The target is a DUF190 domain-containing protein from Actinomycetes.

Target sequence: MSGRQLNGPALRLTVLVGDNDLWHHRPLATEIVHRAHAAGLAGASVFHGVEGFGASRMVHSARLLSMSEDLPVAVVIVDEADRVRAFLPQLAELVGRGLVTVEQVEVIGGRPTVGESGE

Starting minibinder sequence: SDEIIPNDVTIEVYYIDDYKLKLLEILDLPGELFEIVKNGGILNIVYIPTKEGLKVIIQAYDPKTKKLSVAIKFVKFN

A model of the two together, with the target as the first chain:
């Protein structure tokens, strides 16, 4: 069921951890992605800093993070609600300190209902 | 489920401290941003942690009017 089509209601989970956070000498964000994959979640994306966003039209207004040279790393997972919520406890096992947000989204515009390559 | 959700675009904000997940707050999106997303607009949410809390910048782009609407919320850690 991996590779499923996510169309319609879903949850977006965002985990914010420090750019230099490690889990056993490896980047913590990488480990979060590995555990998400092992839990069968549809995917995980890692975003470093918010440079692309901060470089757009509002560069001077959001420098609240400049007190640290470590920009936050965001790991973003979008999947069905039950899968996202089942992952939350596993995430707490990895992350000693961090912020997590969950919001409902609707997956729009990508509908590879055909074809997720033949799983 | 479906109970409702005129506010079905809500944001749950958790803090993890000492490997324990704690819910801090649930934010409802402002109704005008919700209407943009419901009508096919693009939602973008940016989270900026600070010493006192989490700043949440919510942006909704309406492709029909080509306007970007923004709401800013702040969730205190204490």
């Amino acid at each position: 069921m991996s590779g499923r089509q996510l169309n319609g209601p879903a949850l977006r989970l965002t985990v914010l951890v420090g750019d230099n956070d490690l889990w056993h000498h490896r980047p913590l964000a990488t480990e979060i992605v590995h555990r998400a994959h092992a839990a069968g979640l549809a995917g995980a994306s890692v975003f470093h800093g918010v440079e692309g966003f901060g470089a757009s039209r509002m560069v001077h207004s959001a420098r609240l993070l400049s007190m640290s040279e470590d920009l936050p790393v965001a790991v973003v997972i979008v999947d069905e609600a039950d899968r996202v919520r089942a992952f939350l406890p596993q995430l707490a096992e990895l992350v000693g300190r961090g912020l997590v947000t969950v919001e409902q989204v609707e997956v729009i515009g990508g509908r590879p209902t055909v074809g997720e390559s033949g799983e | 489920s479906d109970e409702i959700i005129p506010n079905d675009v809500t944001i749950e904000v958790y803090y993890i401290d000492d490997y324990k997940l704690k819910l801090l707050e649930i934010l409802d999106l402002p109704g005008e941003l919700f209407e943009i997303v419901k009508n096919g607009g693009i939602l973008n949410i940016v989270y900026i942690p600070t010493k006192e809390g989490l700043k949440v910048i919510i942006q909704a782009y309406d492709p029909k009017t080509k306007k970007l609407s923004v709401a800013i919320k702040f969730v205190k850690f204490n």

All structures here are predicted, and every statement about binding is computed from their interfaces rather than measured.

## Variant 1: Q59I

Q59I leaves predicted affinity essentially unchanged. In strand 5 of the binder, glutamine rests against target F53, whereas isoleucine finds no lasting partner. The pose shifts, separating binder Y15 from target L99 and binder Y47 from target L16, at no apparent cost. The starting sequence remains the working design.

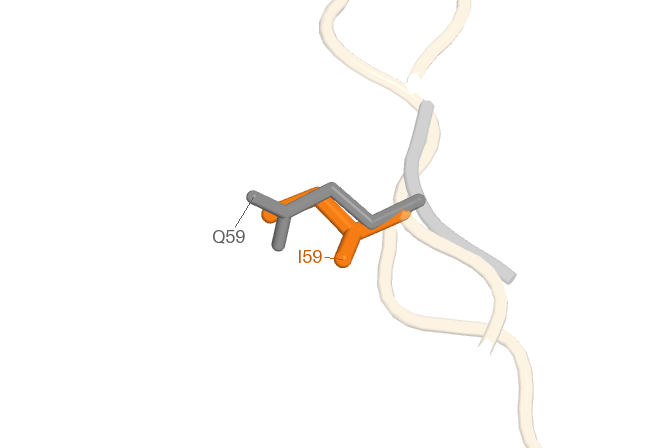
Q59I, with the old binder overlaid on the new pose, the old side chain gray and the new one orange; target residues, blue in other close-ups, are too distant to appear. Each close-up shows one of several predicted models, with close polar atoms joined by dashes; the discussion ignores those that don't recur across predictions.

## Variant 2: Y14L

Y14L is predicted to diminish binding sharply. The tyrosine, in strand 2, forms a backbone hydrogen bond with target V100 and lies against V100 and V102. With leucine the binder cannot be placed reliably, which suggests that the smaller side chain covers these valines too poorly to support the strand pairing.

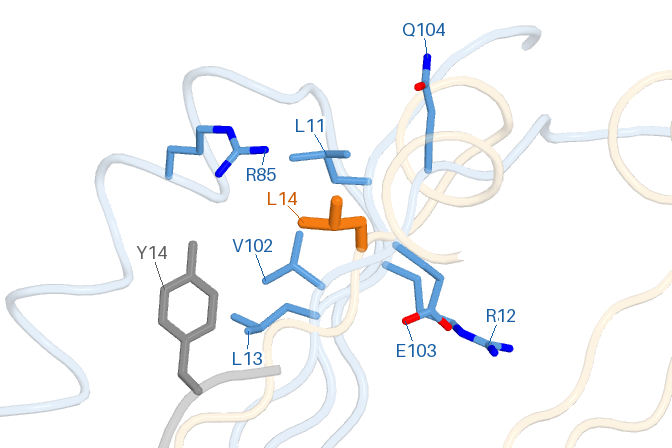
Y14L, overlaid on the earlier pose, near target R12, R85, V102 and Q104.

## Variant 3: I45W, Y47D, P49V

With I45W, Y47D and P49V, all in strand 4, predicted affinity falls steeply. Originally, I45 meets target E103 and P49 meets target P72, while Y47 contacts target T14 and L16 and hydrogen-bonds to T101 and E103. The variant has no dependable pose. An aspartate near target E103 may be repelled, but its effect cannot be separated from the others.

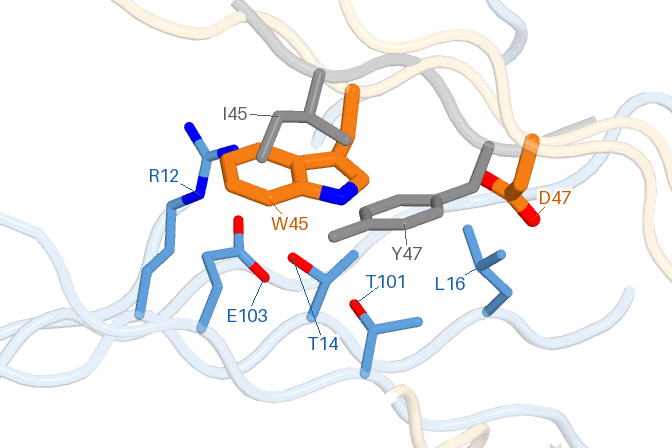
Y47D and I45W, overlaid on the earlier pose, with target T14, L16, T101 and E103.

## Variant 4: Y14W, I16W, K51L

Combining Y14W, I16W and K51L is predicted to diminish binding greatly. In the working design, Y14 and I16 together cover target V95, V100 and V102, and loop residue K51 touches target M67. Two tryptophans may overcrowd strand 2, although the modelled complex is too uncertain to assign a cause.

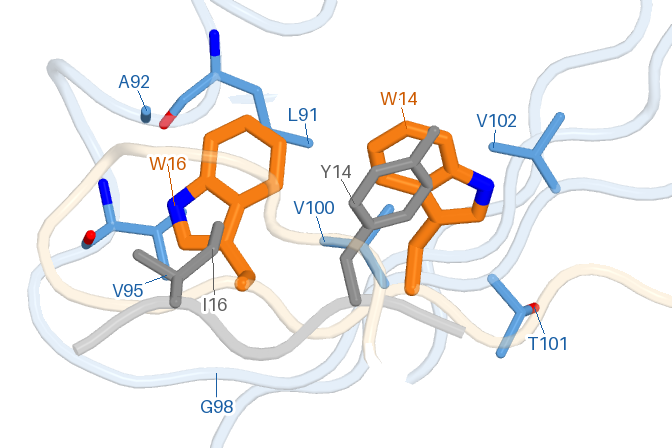
I16W and Y14W, overlaid on the earlier pose, with target L91, V95, V100 and V102.

## Variant 5: Y14W, Y47T, P49I

Predicted affinity falls with Y14W, Y47T and P49I. These mutations replace the tyrosines facing target V100 and T101 and the proline beside target P72, and no trustworthy pose results. Threonine probably lacks the reach of binder Y47, but any of the three could contribute.

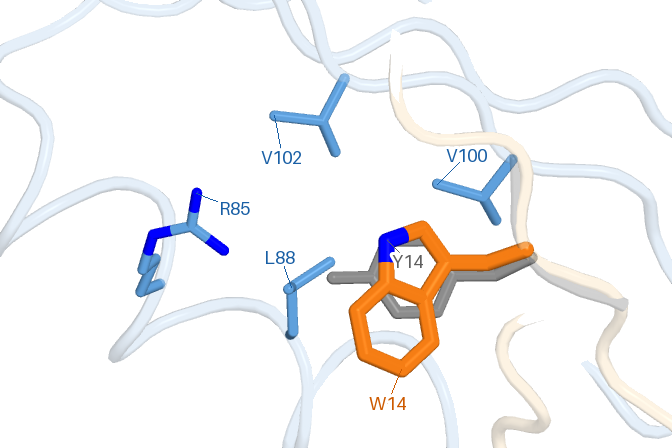
Y14W beside target R85, L88, V100 and V102.

## Variant 6: D18Q, V46Q, Q59V

D18Q, V46Q and Q59V together make little difference to predicted affinity. Binder position 18 keeps its hydrogen bond to target G96, which involves only backbone atoms. Contact with target F53 passes from binder position 59 to the previously unengaged position 46, so loss and gain may cancel. The variant is not retained.

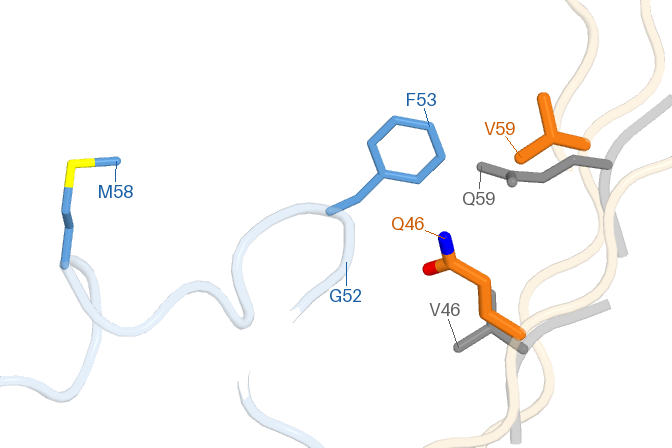
V46Q and Q59V with target G52, F53 and M58.

## Variant 7: D8A

D8A is predicted to boost binding. The loop aspartate only grazes target Q104, whereas alanine forms a backbone hydrogen bond with it and settles against target E103. Removing a negative charge beside that glutamate plausibly lets the backbones approach. The pose shifts, and binder Y47 loses contact with target L16. This variant becomes the working design.

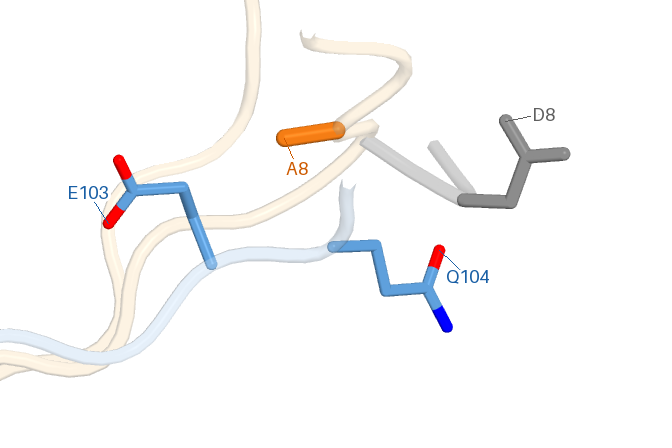
D8A, with the old binder overlaid on the new pose, beside target E103 and Q104.

## Variant 8: F77Y

Predicted affinity holds steady with F77Y. Either ring at this loop position rests on target L99, so the added hydroxyl seems to matter little. Binder Y19 gains a contact with target A92, but the working design stays as it is.

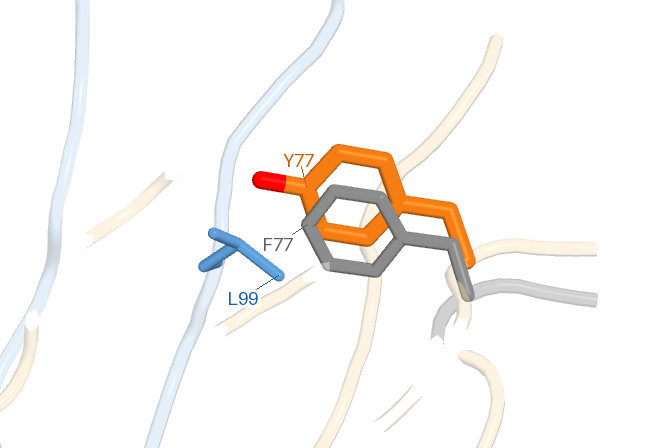
F77Y beside target L99.

## Variant 9: S1A, N7Q, D18L

S1A, N7Q and D18L are predicted to diminish binding. Binder N7 hydrogen-bonds to the backbone of target Q104 and V105, whereas the longer glutamine makes no persistent contact. Binder position 1 loses its faint contact with target I108 and G109, and binder I16 parts from target L91, while L18 preserves the backbone bond to target G96. Disengagement at position 7 is the likeliest cause, though it is not isolated.

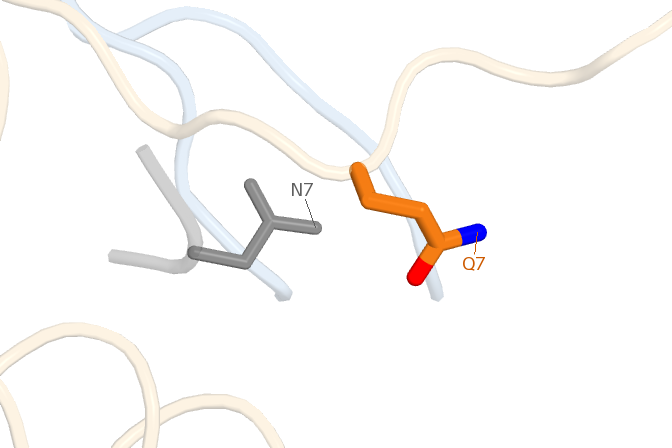
N7Q, with the old binder overlaid on the new pose and no target residue near enough to draw.

## Variant 10: E12R

E12R causes a large fall in predicted affinity. The strand 2 glutamate forms a salt bridge with target R85 and pairs its backbone with target V102. With arginine, the binder's placement becomes uncertain, probably because an attraction to R85 has turned into a repulsion.

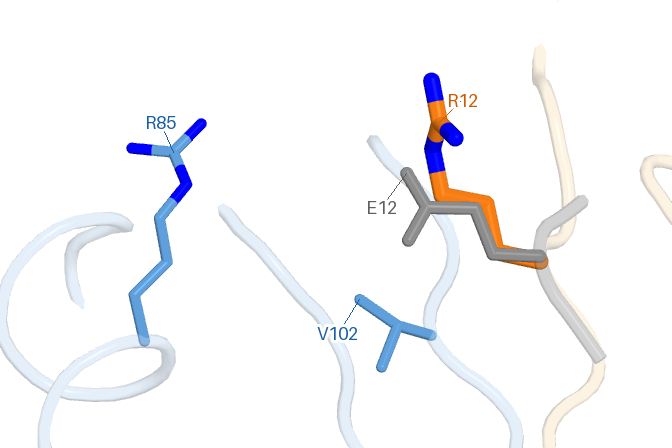
E12R with target R85 and V102.

## Variant 11: I16N

I16N is predicted to diminish binding severely. The isoleucine sits among target L91, V95 and V100 while its backbone bonds to target G98. Asparagine yields no reliable pose, consistent with the cost of burying a polar amide among side chains that cannot hydrogen-bond to it.

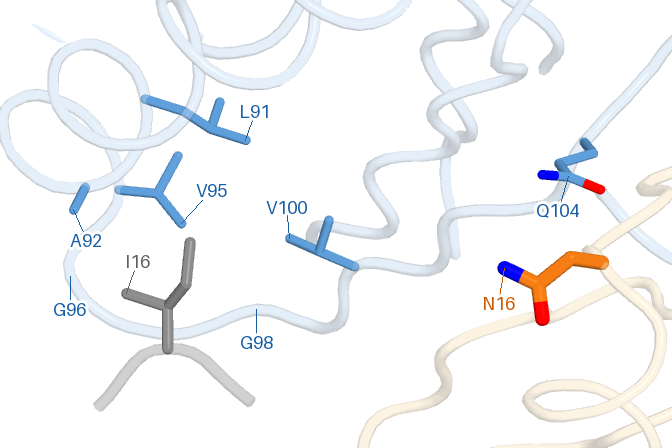
I16N, overlaid on the earlier pose, among target L91, V95, G98 and V100.

## Variant 12: Y47Q

Predicted affinity falls sharply with Y47Q. In the working design, the tyrosine lies across target T101 and E103 and hydrogen-bonds to E103. Glutamine touches and hydrogen-bonds to T101 alone, and the pose shifts. A new backbone bond between binder T10 and target Q104 does not compensate, suggesting that the ring's breadth and reach matter.

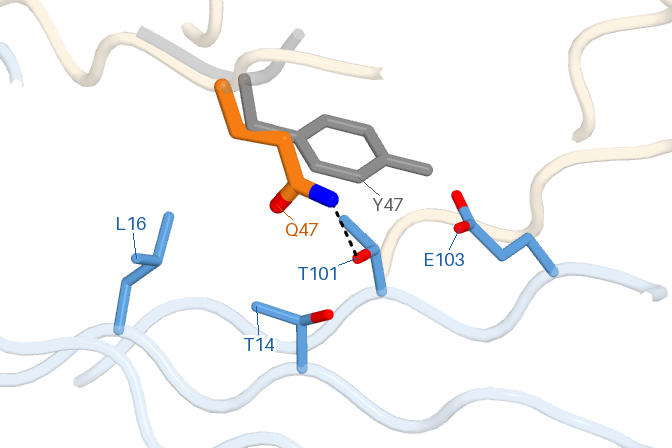
Y47Q with target T14, L16, T101 and E103.

## Variant 13: Y15Q, N44D, F77Y

With Y15Q, N44D and F77Y, predicted affinity rises. Binder positions 15 and 77 both stay against target L99, while position 44, previously unengaged in strand 4, gains a salt bridge with target R63. Binder Y19 trades target E93 for A92, and binder P49 trades target P72 for L71. F77Y alone is neutral, so the salt bridge is a plausible explanation, although Y15Q may contribute. All three mutations enter the working design.

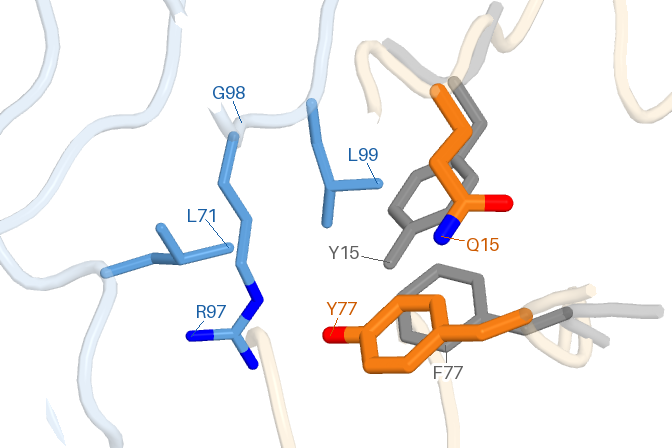
Y15Q and F77Y with target L71, R97, G98 and L99.

## Variant 14: A8L

A8L is predicted to diminish binding. Leucine gives up alanine's contact with target E103 and its backbone bond to Q104, which it now merely brushes. Binder E3 also loses its backbone bond to target I108, and binder I4 leaves target V78 and V105, although Y47 gains target T14. The larger side chain appears to loosen the binder's N-terminal segment.

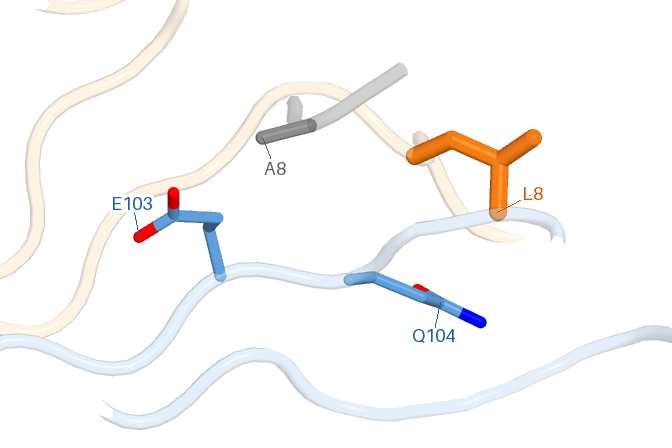
A8L beside target E103 and Q104.

## Variant 15: S1P, A8V, I16A

Predicted affinity falls when S1P, A8V and I16A are combined. Binder P1 loses a marginal contact, and V8 preserves alanine's interactions. A16 keeps target V95 and the backbone bond to G98 but no longer reaches L91 or V100. In the shifted pose, binder Y19 loses its bond to target G96 and Q15 leaves target L99. An underfilled hydrophobic patch at position 16 is a reasonable, unproven explanation.

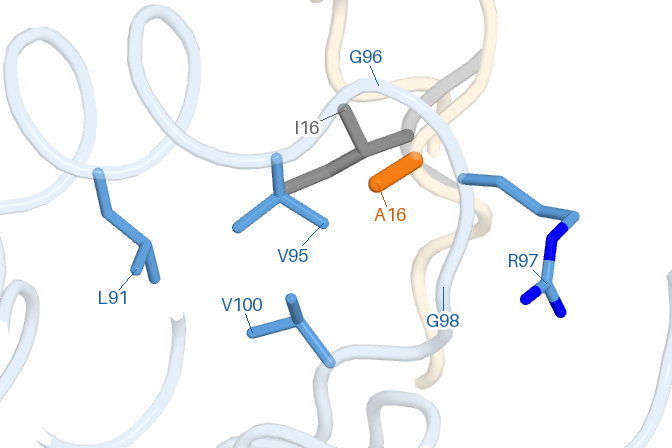
I16A with target L91, V95, G98 and V100.

## Variant 16: N7I, D17K, V46K

N7I, D17K and V46K are predicted to boost binding. Binder I7 sacrifices a side-chain hydrogen bond to target Q104 but keeps the backbone one, and its packing extends from Q104 and V105 to E106. K17, like the aspartate before it, only skims target G96. Binder position 46 loses contact with target R63, and I45 with target E103. Isoleucine's broader packing and preference for extended backbones may explain the gain, though the lysines could also matter. All three are carried forward.

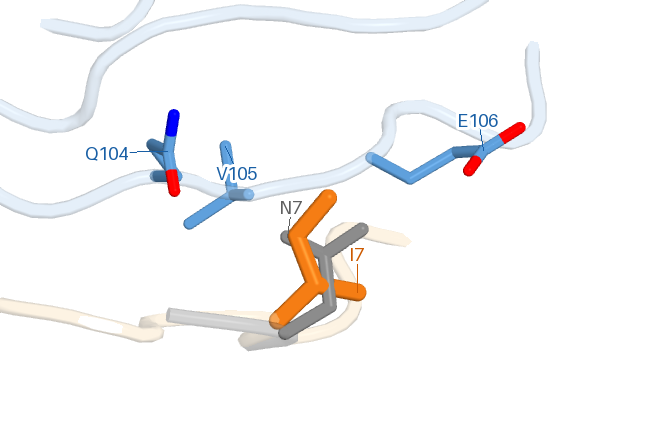
N7I along target Q104, V105 and E106.

## Variant 17: P6W, V13T, Q15H

With P6W, V13T and Q15H, predicted affinity falls. In strand 1, tryptophan lies against target E103 and V105, where proline makes only glancing contacts. Binder position 13 stays peripheral, and position 15 remains on target L99. However, binder I7 loses its backbone bond and packing with target Q104, so the bulky tryptophan may displace its neighbour, outweighing contacts gained elsewhere.

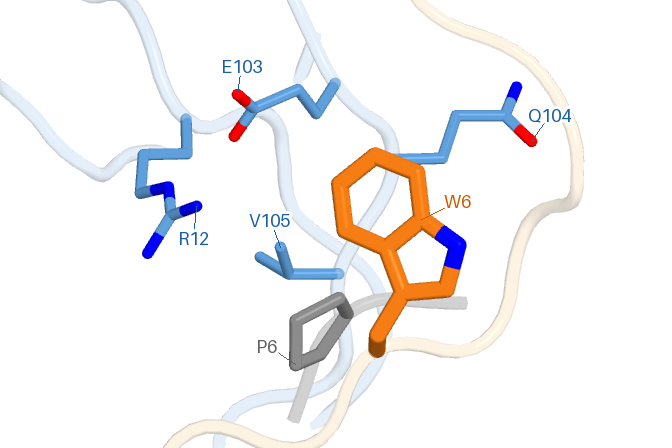
P6W with target R12, E103, Q104 and V105.

## Variant 18: S1D, E3R, L21I

S1D, E3R and L21I leave predicted affinity about level. Binder position 1 loses faint contacts with target G110 and R111, and R3 keeps the backbone bond to target I108 without glutamate's packing. In strand 3, position 21 exchanges target L88 for A92. These changes seem tolerated, but they are not adopted.

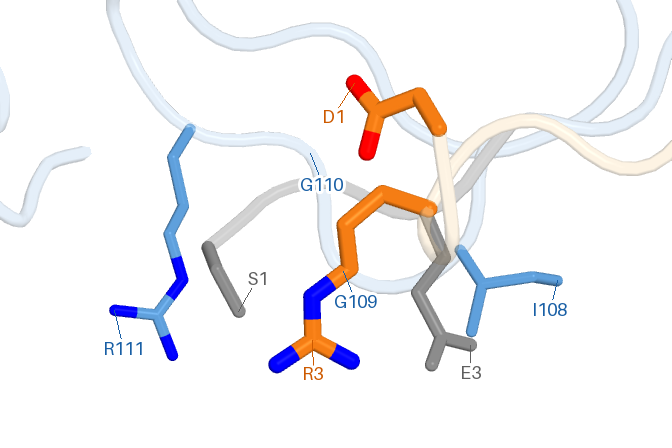
E3R and S1D near target I108, G109, G110 and R111.

## The resulting design

Variant 16 is the best overall, with a predicted affinity far above that of the start. It carries N7I, D8A, Y15Q, D17K, N44D, V46K and F77Y.

Final sequence: SDEIIPIAVTIEVYQIKDYKLKLLEILDLPGELFEIVKNGGILDIKYIPTKEGLKVIIQAYDPKTKKLSVAIKFVKYN

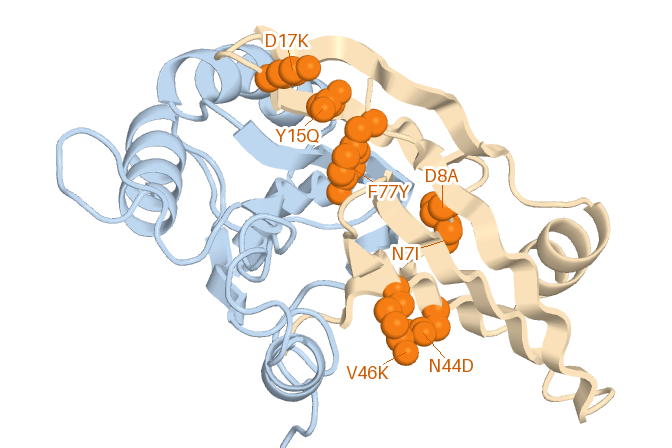
The whole final complex, with the target pale blue, the binder pale orange and the side chains that differ from the start as orange spheres.

The predictions favor a binder that pairs its backbone along target G96 to I108 and supports that pairing with well-matched side chains. In the binder, these are an acidic residue at 12 facing target R85, tyrosine at 14 over target L88 and V100, and a hydrophobic residue of isoleucine's size at 16 among target L91, V95 and V100. Tyrosine is also favored at 47, where it hydrogen-bonds to target T101 and E103.

Near the binder's N-terminus, the predictions favor a small, uncharged residue at 8 and a residue at 7, such as isoleucine, that preserves the backbone bond to target Q104. Aspartate at 44 may help, but it is never tested alone, and its salt bridge is not among the final contacts. Binder position 59 accepts glutamine or isoleucine, and 77 phenylalanine or tyrosine. The changes predicted to weaken binding, and so best avoided, are a positive charge at 12, a smaller non-aromatic residue at 14 or 47, a polar residue at 16, and aspartate or leucine at 8.